A nanobody against an archaeal Toprim domain-containing protein

The surface covered by the binder, on a Toprim domain-containing protein from Archaea, comprised a short strand, the loop after it and parts of two helices. The binder was a nanobody (VHH), numbered here sequentially along its chain. All structures and binding outcomes below were computed, and none was measured.

Target sequence: MIDAYIEKNLKVPVIVEGAKDSEALRELGFKGKIIVFNSGLSVVAFCEELSYRESRLIILVDFDRTGSILRKRLSSLLSASIQEVDTDLWEYIRGHFPIRTVEELPSIIGLVGKEVQGNHGTRKAPRNKVK

Starting nanobody: QVQLVESGGGLVQPGGSLRLSCAASGFTSSISFLAWFRQAPGKEREGVSWLNIRTGSTTYVDSVKDRFTISRHNANNTVYLQMNMLKPEDTAIYYCAAISINYRGGTIEFSIYWGQGTQVTVSS

Folding the sequences together gives this model.
Amino acid sequence: MIDAYIEKNLKVPVIVEGAKDSEALRELGFKGKIIVFNSGLSVVAFCEELSYRESRLIILVDFDRTGSILRKRLSSLLSASIQEVDTDLWEYIRGHFPIRTVEELPSIIGLVGKEVQGNHGTRKAPRNKVK
Amino acid sequence: QVQLVESGGGLVQPGGSLRLSCAASGFTSSISFLAWFRQAPGKEREGVSWLNIRTGSTTYVDSVKDRFTISRHNANNTVYLQMNMLKPEDTAIYYCAAISINYRGGTIEFSIYWGQGTQVTVSS
């Protein structure tokens, strides 16, 4: 799963909540564009700016309750004007790992190695993507 | 280098109006938004309104929607906050802010430049 998104990120920006989350993705091998949300913008203002600049986005904000609310808000607002808003990686990580932030991913991925690719095959639920 | 100077604060009765002004100077790069924030006594600073410079679009927090209007004078880089139907809970230090986009090695972050603040007090 993560390896596919490292490749996807070469062409599709990833939204994270903080600079340390960006650093964690770089440590994992993400080399594409990363956009940090934690500015003083409202969610609406942030999405408006992104709609002008981007056509496809991956959302990878925090995995706790406030992050889940932010993910839904971002997805709802961006889907009106963005060709693709991808939340599948966020949903996968939240369903498989007991972490709160993207910053924690390198330590968890190091422990399970390629398990992220092989161990997730038993859960295949439809994603609620933009229609 | 970037300077934001607020004015127009003061004491006003509930139901009254004030117009805040912010003179912006020294900008050398891509400012994407002009904004107003406020900080009430004992509270964290919170965003109030944002103006997208490129599109002219405006955004407001729910508590001030339909009472406050952010606007910009194109000729002199001045942003305004028209505050109507003021309530005691609007009492705060109001800060002008400018928000820019920064690019660092493929990472995009937003930076905020702050004014000094102007006091607004709504009291009978």

Each candidate was made from the best design so far and compared with it. Changes always refer to nanobody residues.

1. I99M sharply reduced predicted binding. Ile99, in CDR3, had rested against Leu41 in the target's loop. The candidate could not be placed reliably on the target, so its contacts were unknown, but the longer, unbranched methionine may have fitted that spot poorly.

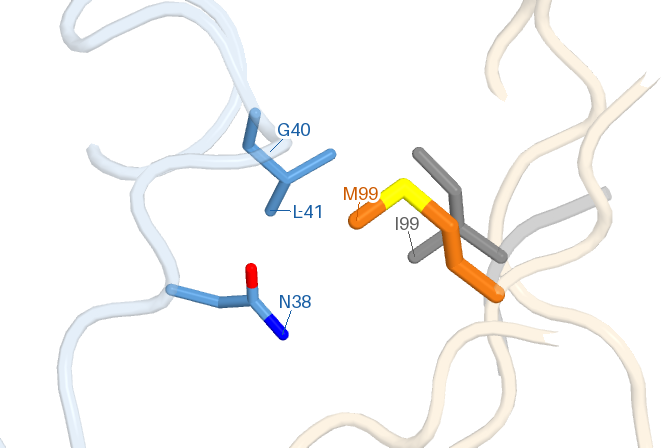
I99M beside target Asn38, Gly40 and Leu41, with the old side chain gray, the new one orange and target residues blue. Dashes in these pictures mark polar contacts in a single prediction; the text counts only contacts that most of the models share.

2. S57D was predicted to destabilize the complex. Ser57, in CDR2, had formed a hydrogen bond with target Glu48. No dependable pose emerged, though repulsion between aspartate and that glutamate was a plausible cause.

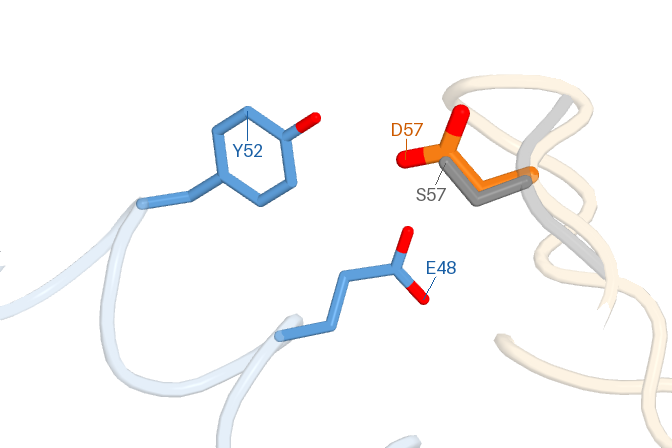
S57D with target Glu48 and Tyr52.

3. With R54L + G106V + F110R + I112W, predicted affinity fell steeply. Arg54 in CDR2 had formed a salt bridge with target Glu49. In CDR3, the Gly106 backbone had bonded to target Arg26 and Ile34, Phe110 had lain against Ser39, Leu41, Phe46 and Glu49, and Ile112 had touched Gly40. Putting a charge in Phe110's largely nonpolar site may have been costly, but the pose was uncertain and no change could be singled out.

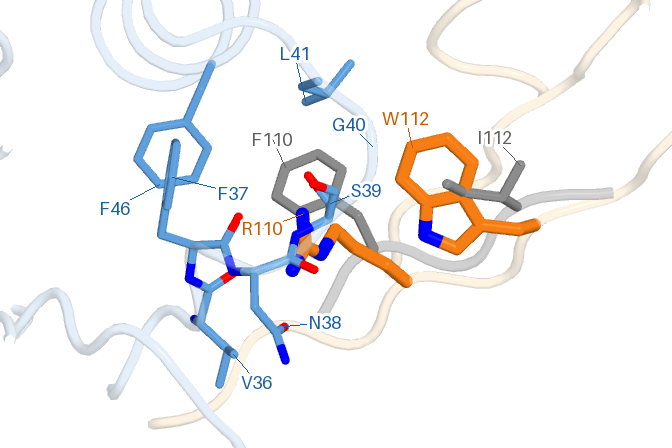
F110R and I112W, overlaid on the earlier design's pose, near target Ser39, Gly40, Leu41 and Phe46.

4. S32M reduced predicted binding. Ser32, in CDR1, had made no consistent contact with the target, and the candidate's placement was unreliable, so the contacts offered no explanation.

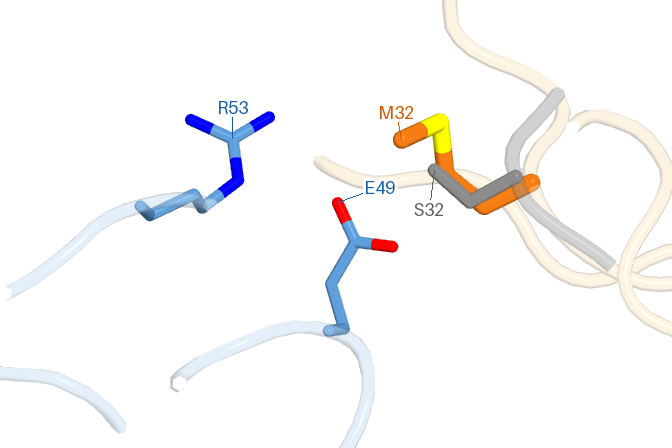
S32M with target Glu49 and Arg53.

5. I112Y was predicted to destabilize the complex strongly. Ile112 had sat against target Gly40, where the absence of a side chain allows a close approach to the backbone. An aromatic ring may have been too bulky there, although no trustworthy model was available to show it.

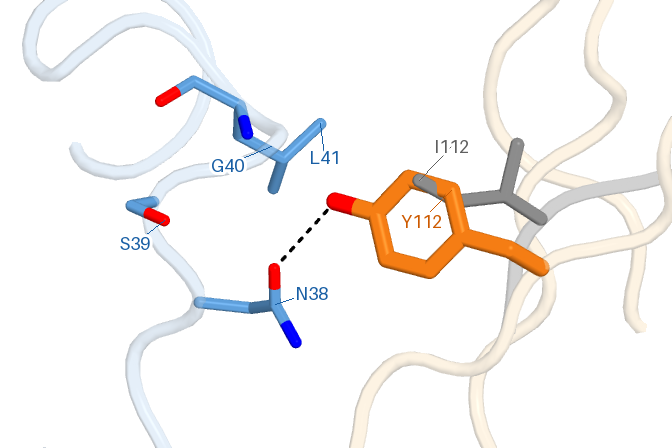
I112Y beside the target loop from Asn38 to Leu41.

6. S32Q + W50N + N52H + T59V left predicted binding much reduced. In CDR2, Trp50 had hydrogen-bonded to the backbone of target Gly40 and covered Leu41, Ser42 and Ala45, while Asn52 had bonded to Glu49 and Thr59 had touched Val44. Ser32 had lacked a regular partner. Losing the broad tryptophan ring was one possible cause, but with four changes and no settled pose this remained an inference.

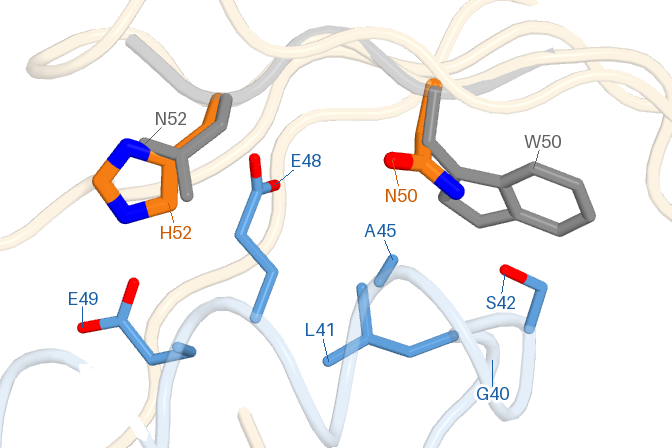
W50N and N52H, overlaid on the earlier design's pose, near target Gly40, Leu41, Ala45 and Glu49.

7. N52K + T59I + G105I + I108L brought a large fall in predicted affinity. Besides the Asn52 and Thr59 contacts, the changes involved CDR3, where the Gly105 backbone had bonded to target Arg26. Ile108 had leaned on target Lys33 and Ile35 while pairing its backbone with Ile34 and Val36. The binding mode was unresolved, and the loss could not be assigned to one change.

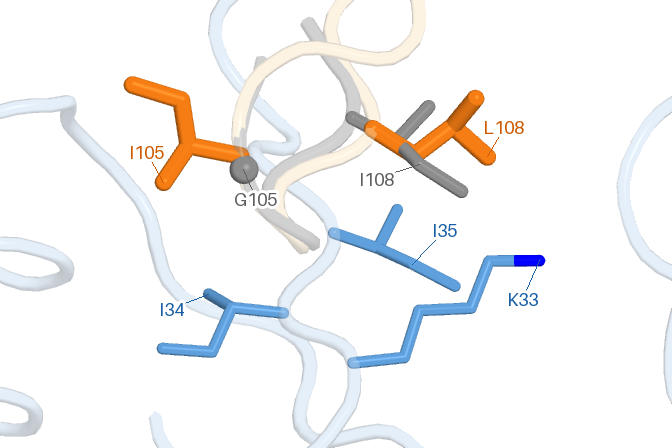
I108L and G105I with target Lys33, Ile34 and Ile35.

8. For F33Y + N52R + T107D + I108F, predicted binding was greatly reduced. Phe33, in CDR1, had contacted target Leu41, Ala45 and Glu49, and Thr107, in CDR3, had hydrogen-bonded to Ser22 and Arg26. Larger side chains at binder positions 33, 52 and 108 may have crowded the interface, but no convincing pose was obtained and their effects could not be separated.

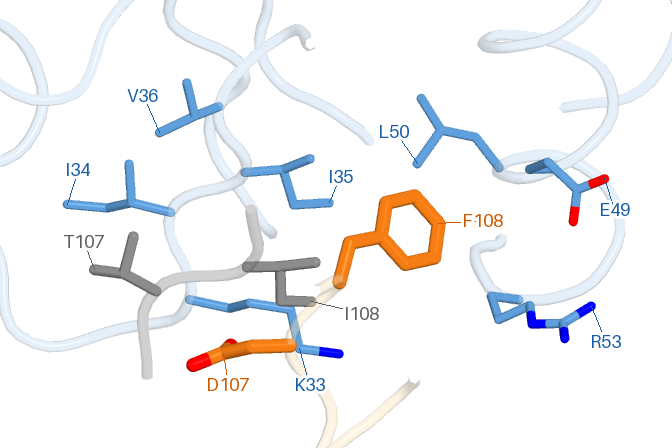
I108F and T107D near target Lys33, Ile35, Val36 and Arg53.

9. E109Q left predicted binding essentially unchanged. In CDR3, glutamine lay against target Val36 as glutamate had, suggesting that this contact did not need the negative charge. Trp50 lost its contact with target Ala45, and Ile112 its contact with Gly40. The change was not kept.

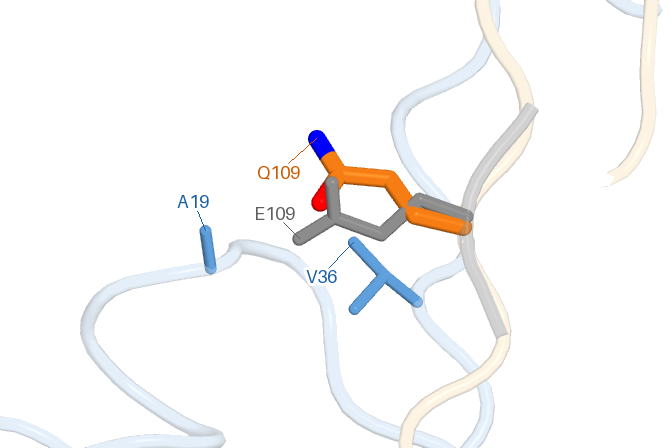
E109Q with target Ala19 and Val36.

10. I99V lowered predicted affinity. Valine retains isoleucine's branching but is one carbon shorter, so it may have reached target Leu41 less well. Its position could not be modelled with confidence.

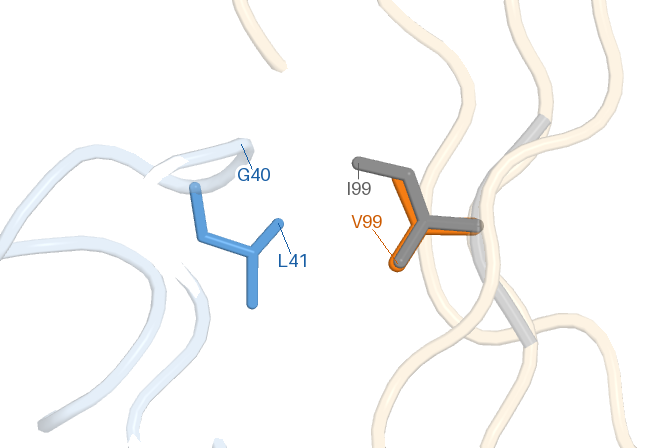
I99V with target Gly40 and Leu41.

11. I99T was predicted to weaken the complex considerably, and again the pose was uncertain. Threonine is both shorter and more polar than isoleucine. Taken with methionine and valine, it suggested that the contact with target Leu41 depended on both shape and hydrophobicity.

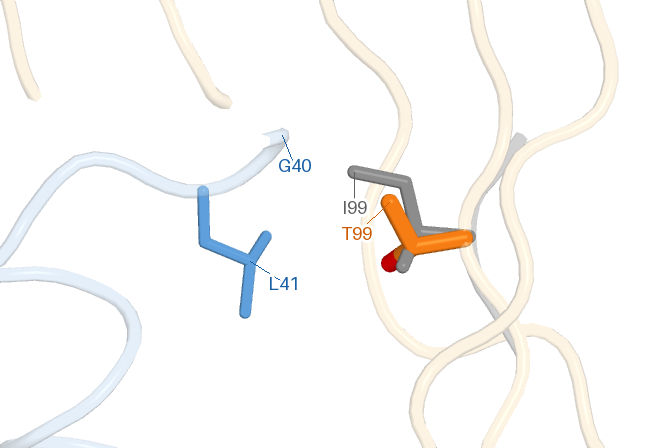
I99T next to target Gly40 and Leu41.

12. Under R54V, predicted affinity dropped markedly. Arg54 had paired with target Glu49 and lain against Tyr52, despite the like charge of nearby Arg53. A short, neutral valine could not form the salt bridge and may have fallen short of the tyrosine, though no reliable structure confirmed this. The starting nanobody was still the best design so far.

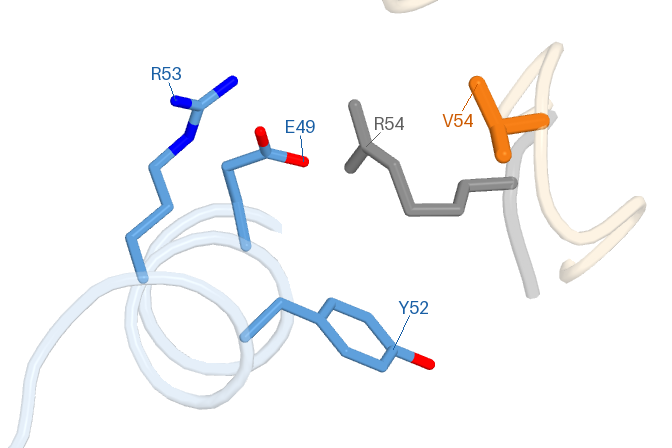
R54V with target Glu49, Tyr52 and Arg53.

13. T107V improved predicted binding. Threonine's hydrogen bonds to target Ser22 and Arg26 gave way to simple contact between valine and Ser22, and the backbone bond from Gly106 to Arg26 also disappeared. Valine has nearly the same shape, so the site may have preferred a methyl group to a hydroxyl, but the contacts alone did not explain the gain. The change was carried forward.

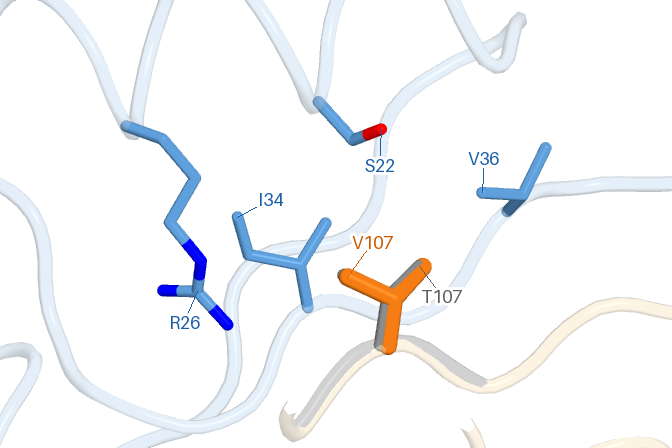
T107V among target Ser22, Arg26, Ile34 and Val36.

14. I108L was predicted to stabilize the complex. Leucine preserved the backbone pairing with target Ile34 and Val36 and the contacts with Lys33 and Ile35, and it also reached Arg53. Elsewhere in CDR3, Ile101 met target Arg53, Tyr103 met Lys33, and Gly106 regained its bond to Arg26. Moving the side-chain branch outward may have seated the loop more closely. The change was kept, although it had earlier been part of the unfavorable combination in candidate 7.

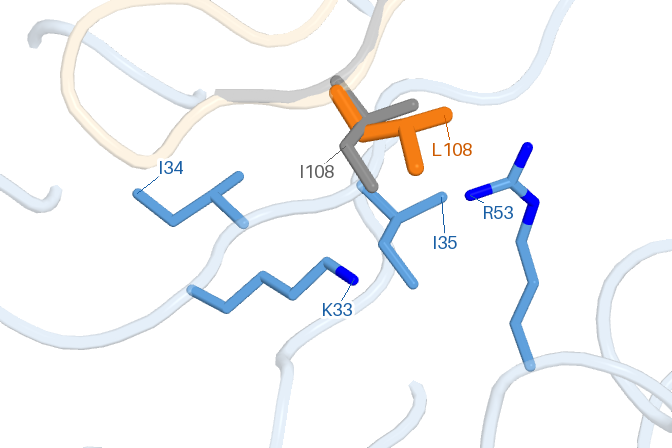
I108L with target Lys33, Ile34, Ile35 and Arg53.

15. With Y103E, predicted affinity rose. In CDR3, tyrosine had rested on target Lys33, whereas glutamate only grazed it, and the bond from Gly106 to Arg26 was lost again. Attraction between the new negative charge and the lysine may have outweighed the reduced contact. This candidate became the best design so far.

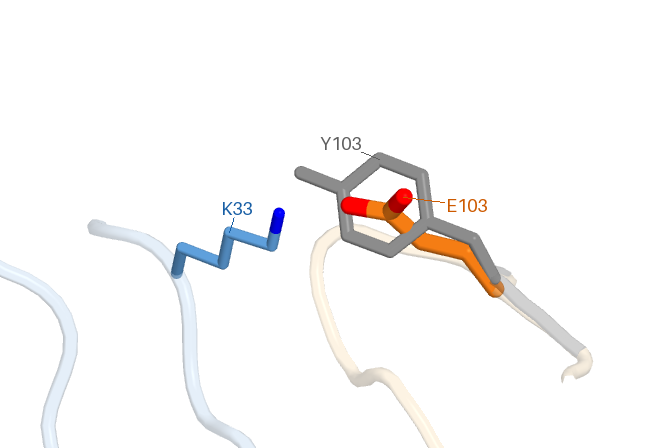
Y103E with target Lys33.

16. G105D made no appreciable difference to predicted binding. Aspartate kept the hydrogen bond to target Arg26, which came from the binder's backbone and so apparently did not require glycine. The new side chain found no partner, and the change was dropped.

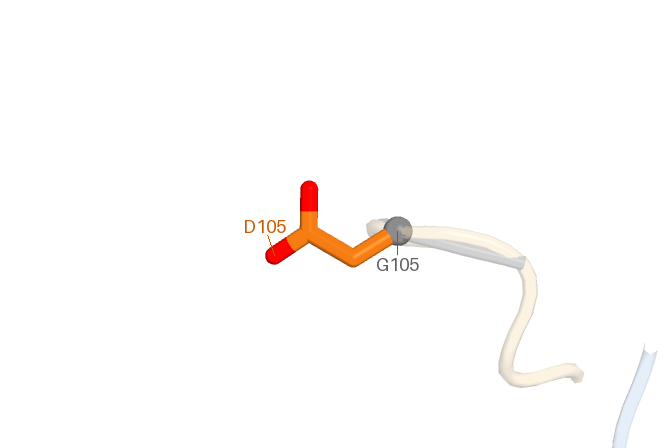
G105D, with no target residue close enough to be drawn.

17. S57F + I101R + E109R + I112T improved predicted binding. Phe57 traded serine's hydrogen bond for contact with target Val44 and Glu48. Arg101 stayed against target Arg53 and turned isoleucine's contact with Glu49 into a salt bridge, though it sat near the positive charges of Lys33 and Arg53. Arg109 still lay on target Val36, while Thr112 only brushed Gly40. Asn52 and Ile99 gained contacts with target Glu48 and Gly40, respectively, and Trp50 lost some contact with Gly40. Both Asn52 and Arg54 lost their bonds to Glu49, so Arg101 appeared to take over that partner. All four changes were kept, and none could be credited alone.

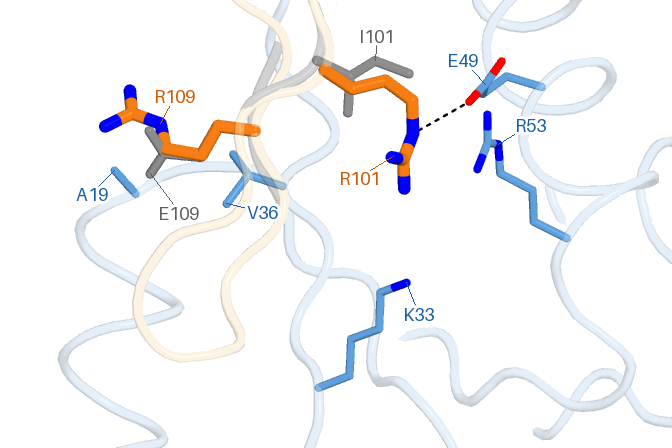
I101R and E109R with target Lys33, Val36, Glu49 and Arg53.

Candidate 17 was the best design overall, carrying S57F + I101R + Y103E + T107V + I108L + E109R + I112T. Its predicted binding was far better than that of the starting nanobody. Its interface was modelled with confidence and included a salt bridge from Glu103 to target Lys33, along with hydrogen bonds from Asn52 and Thr55 to target Glu48.

Final nanobody: QVQLVESGGGLVQPGGSLRLSCAASGFTSSISFLAWFRQAPGKEREGVSWLNIRTGFTTYVDSVKDRFTISRHNANNTVYLQMNMLKPEDTAIYYCAAISRNERGGVLRFSTYWGQGTQVTVSS

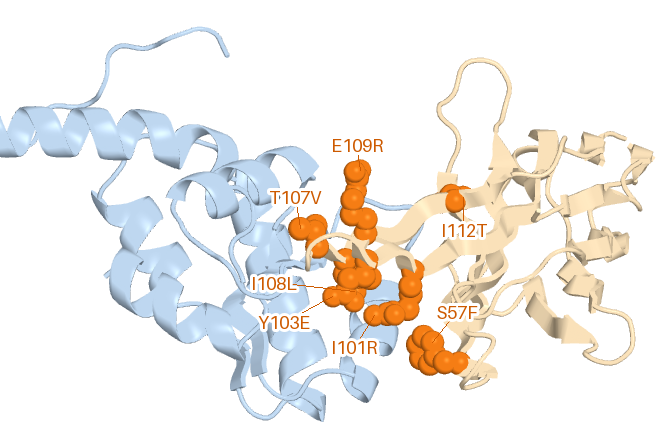
The final complex, with the target pale blue, the binder pale orange and side chains that differ from the start as orange spheres.

Overall, the predictions favored a hydrophobic cluster around target Gly40, Leu41 and Ala45, supplied by binder Phe33, Phe37, Trp50, Ile99 and Phe110. Isoleucine outperformed every alternative tried at position 99, while the aromatic residues were never tested singly. The predictions also favored a CDR3 whose backbone paired with target Ile34 and Val36, with a small nonpolar valine at binder position 107 and leucine at 108.

Around this core, the favored design placed an acidic residue at position 103 near target Lys33 and offered target Glu49 an arginine, first from position 54 and finally from 101. Arg101, Phe57 and the small Thr112 were supported only as part of a group, and positions 105 and 109 tolerated the single changes tried. The predictions argued against aspartate at position 57 beside target Glu48, a bulky ring at 112 against target Gly40, valine in place of Arg54, and methionine at 32.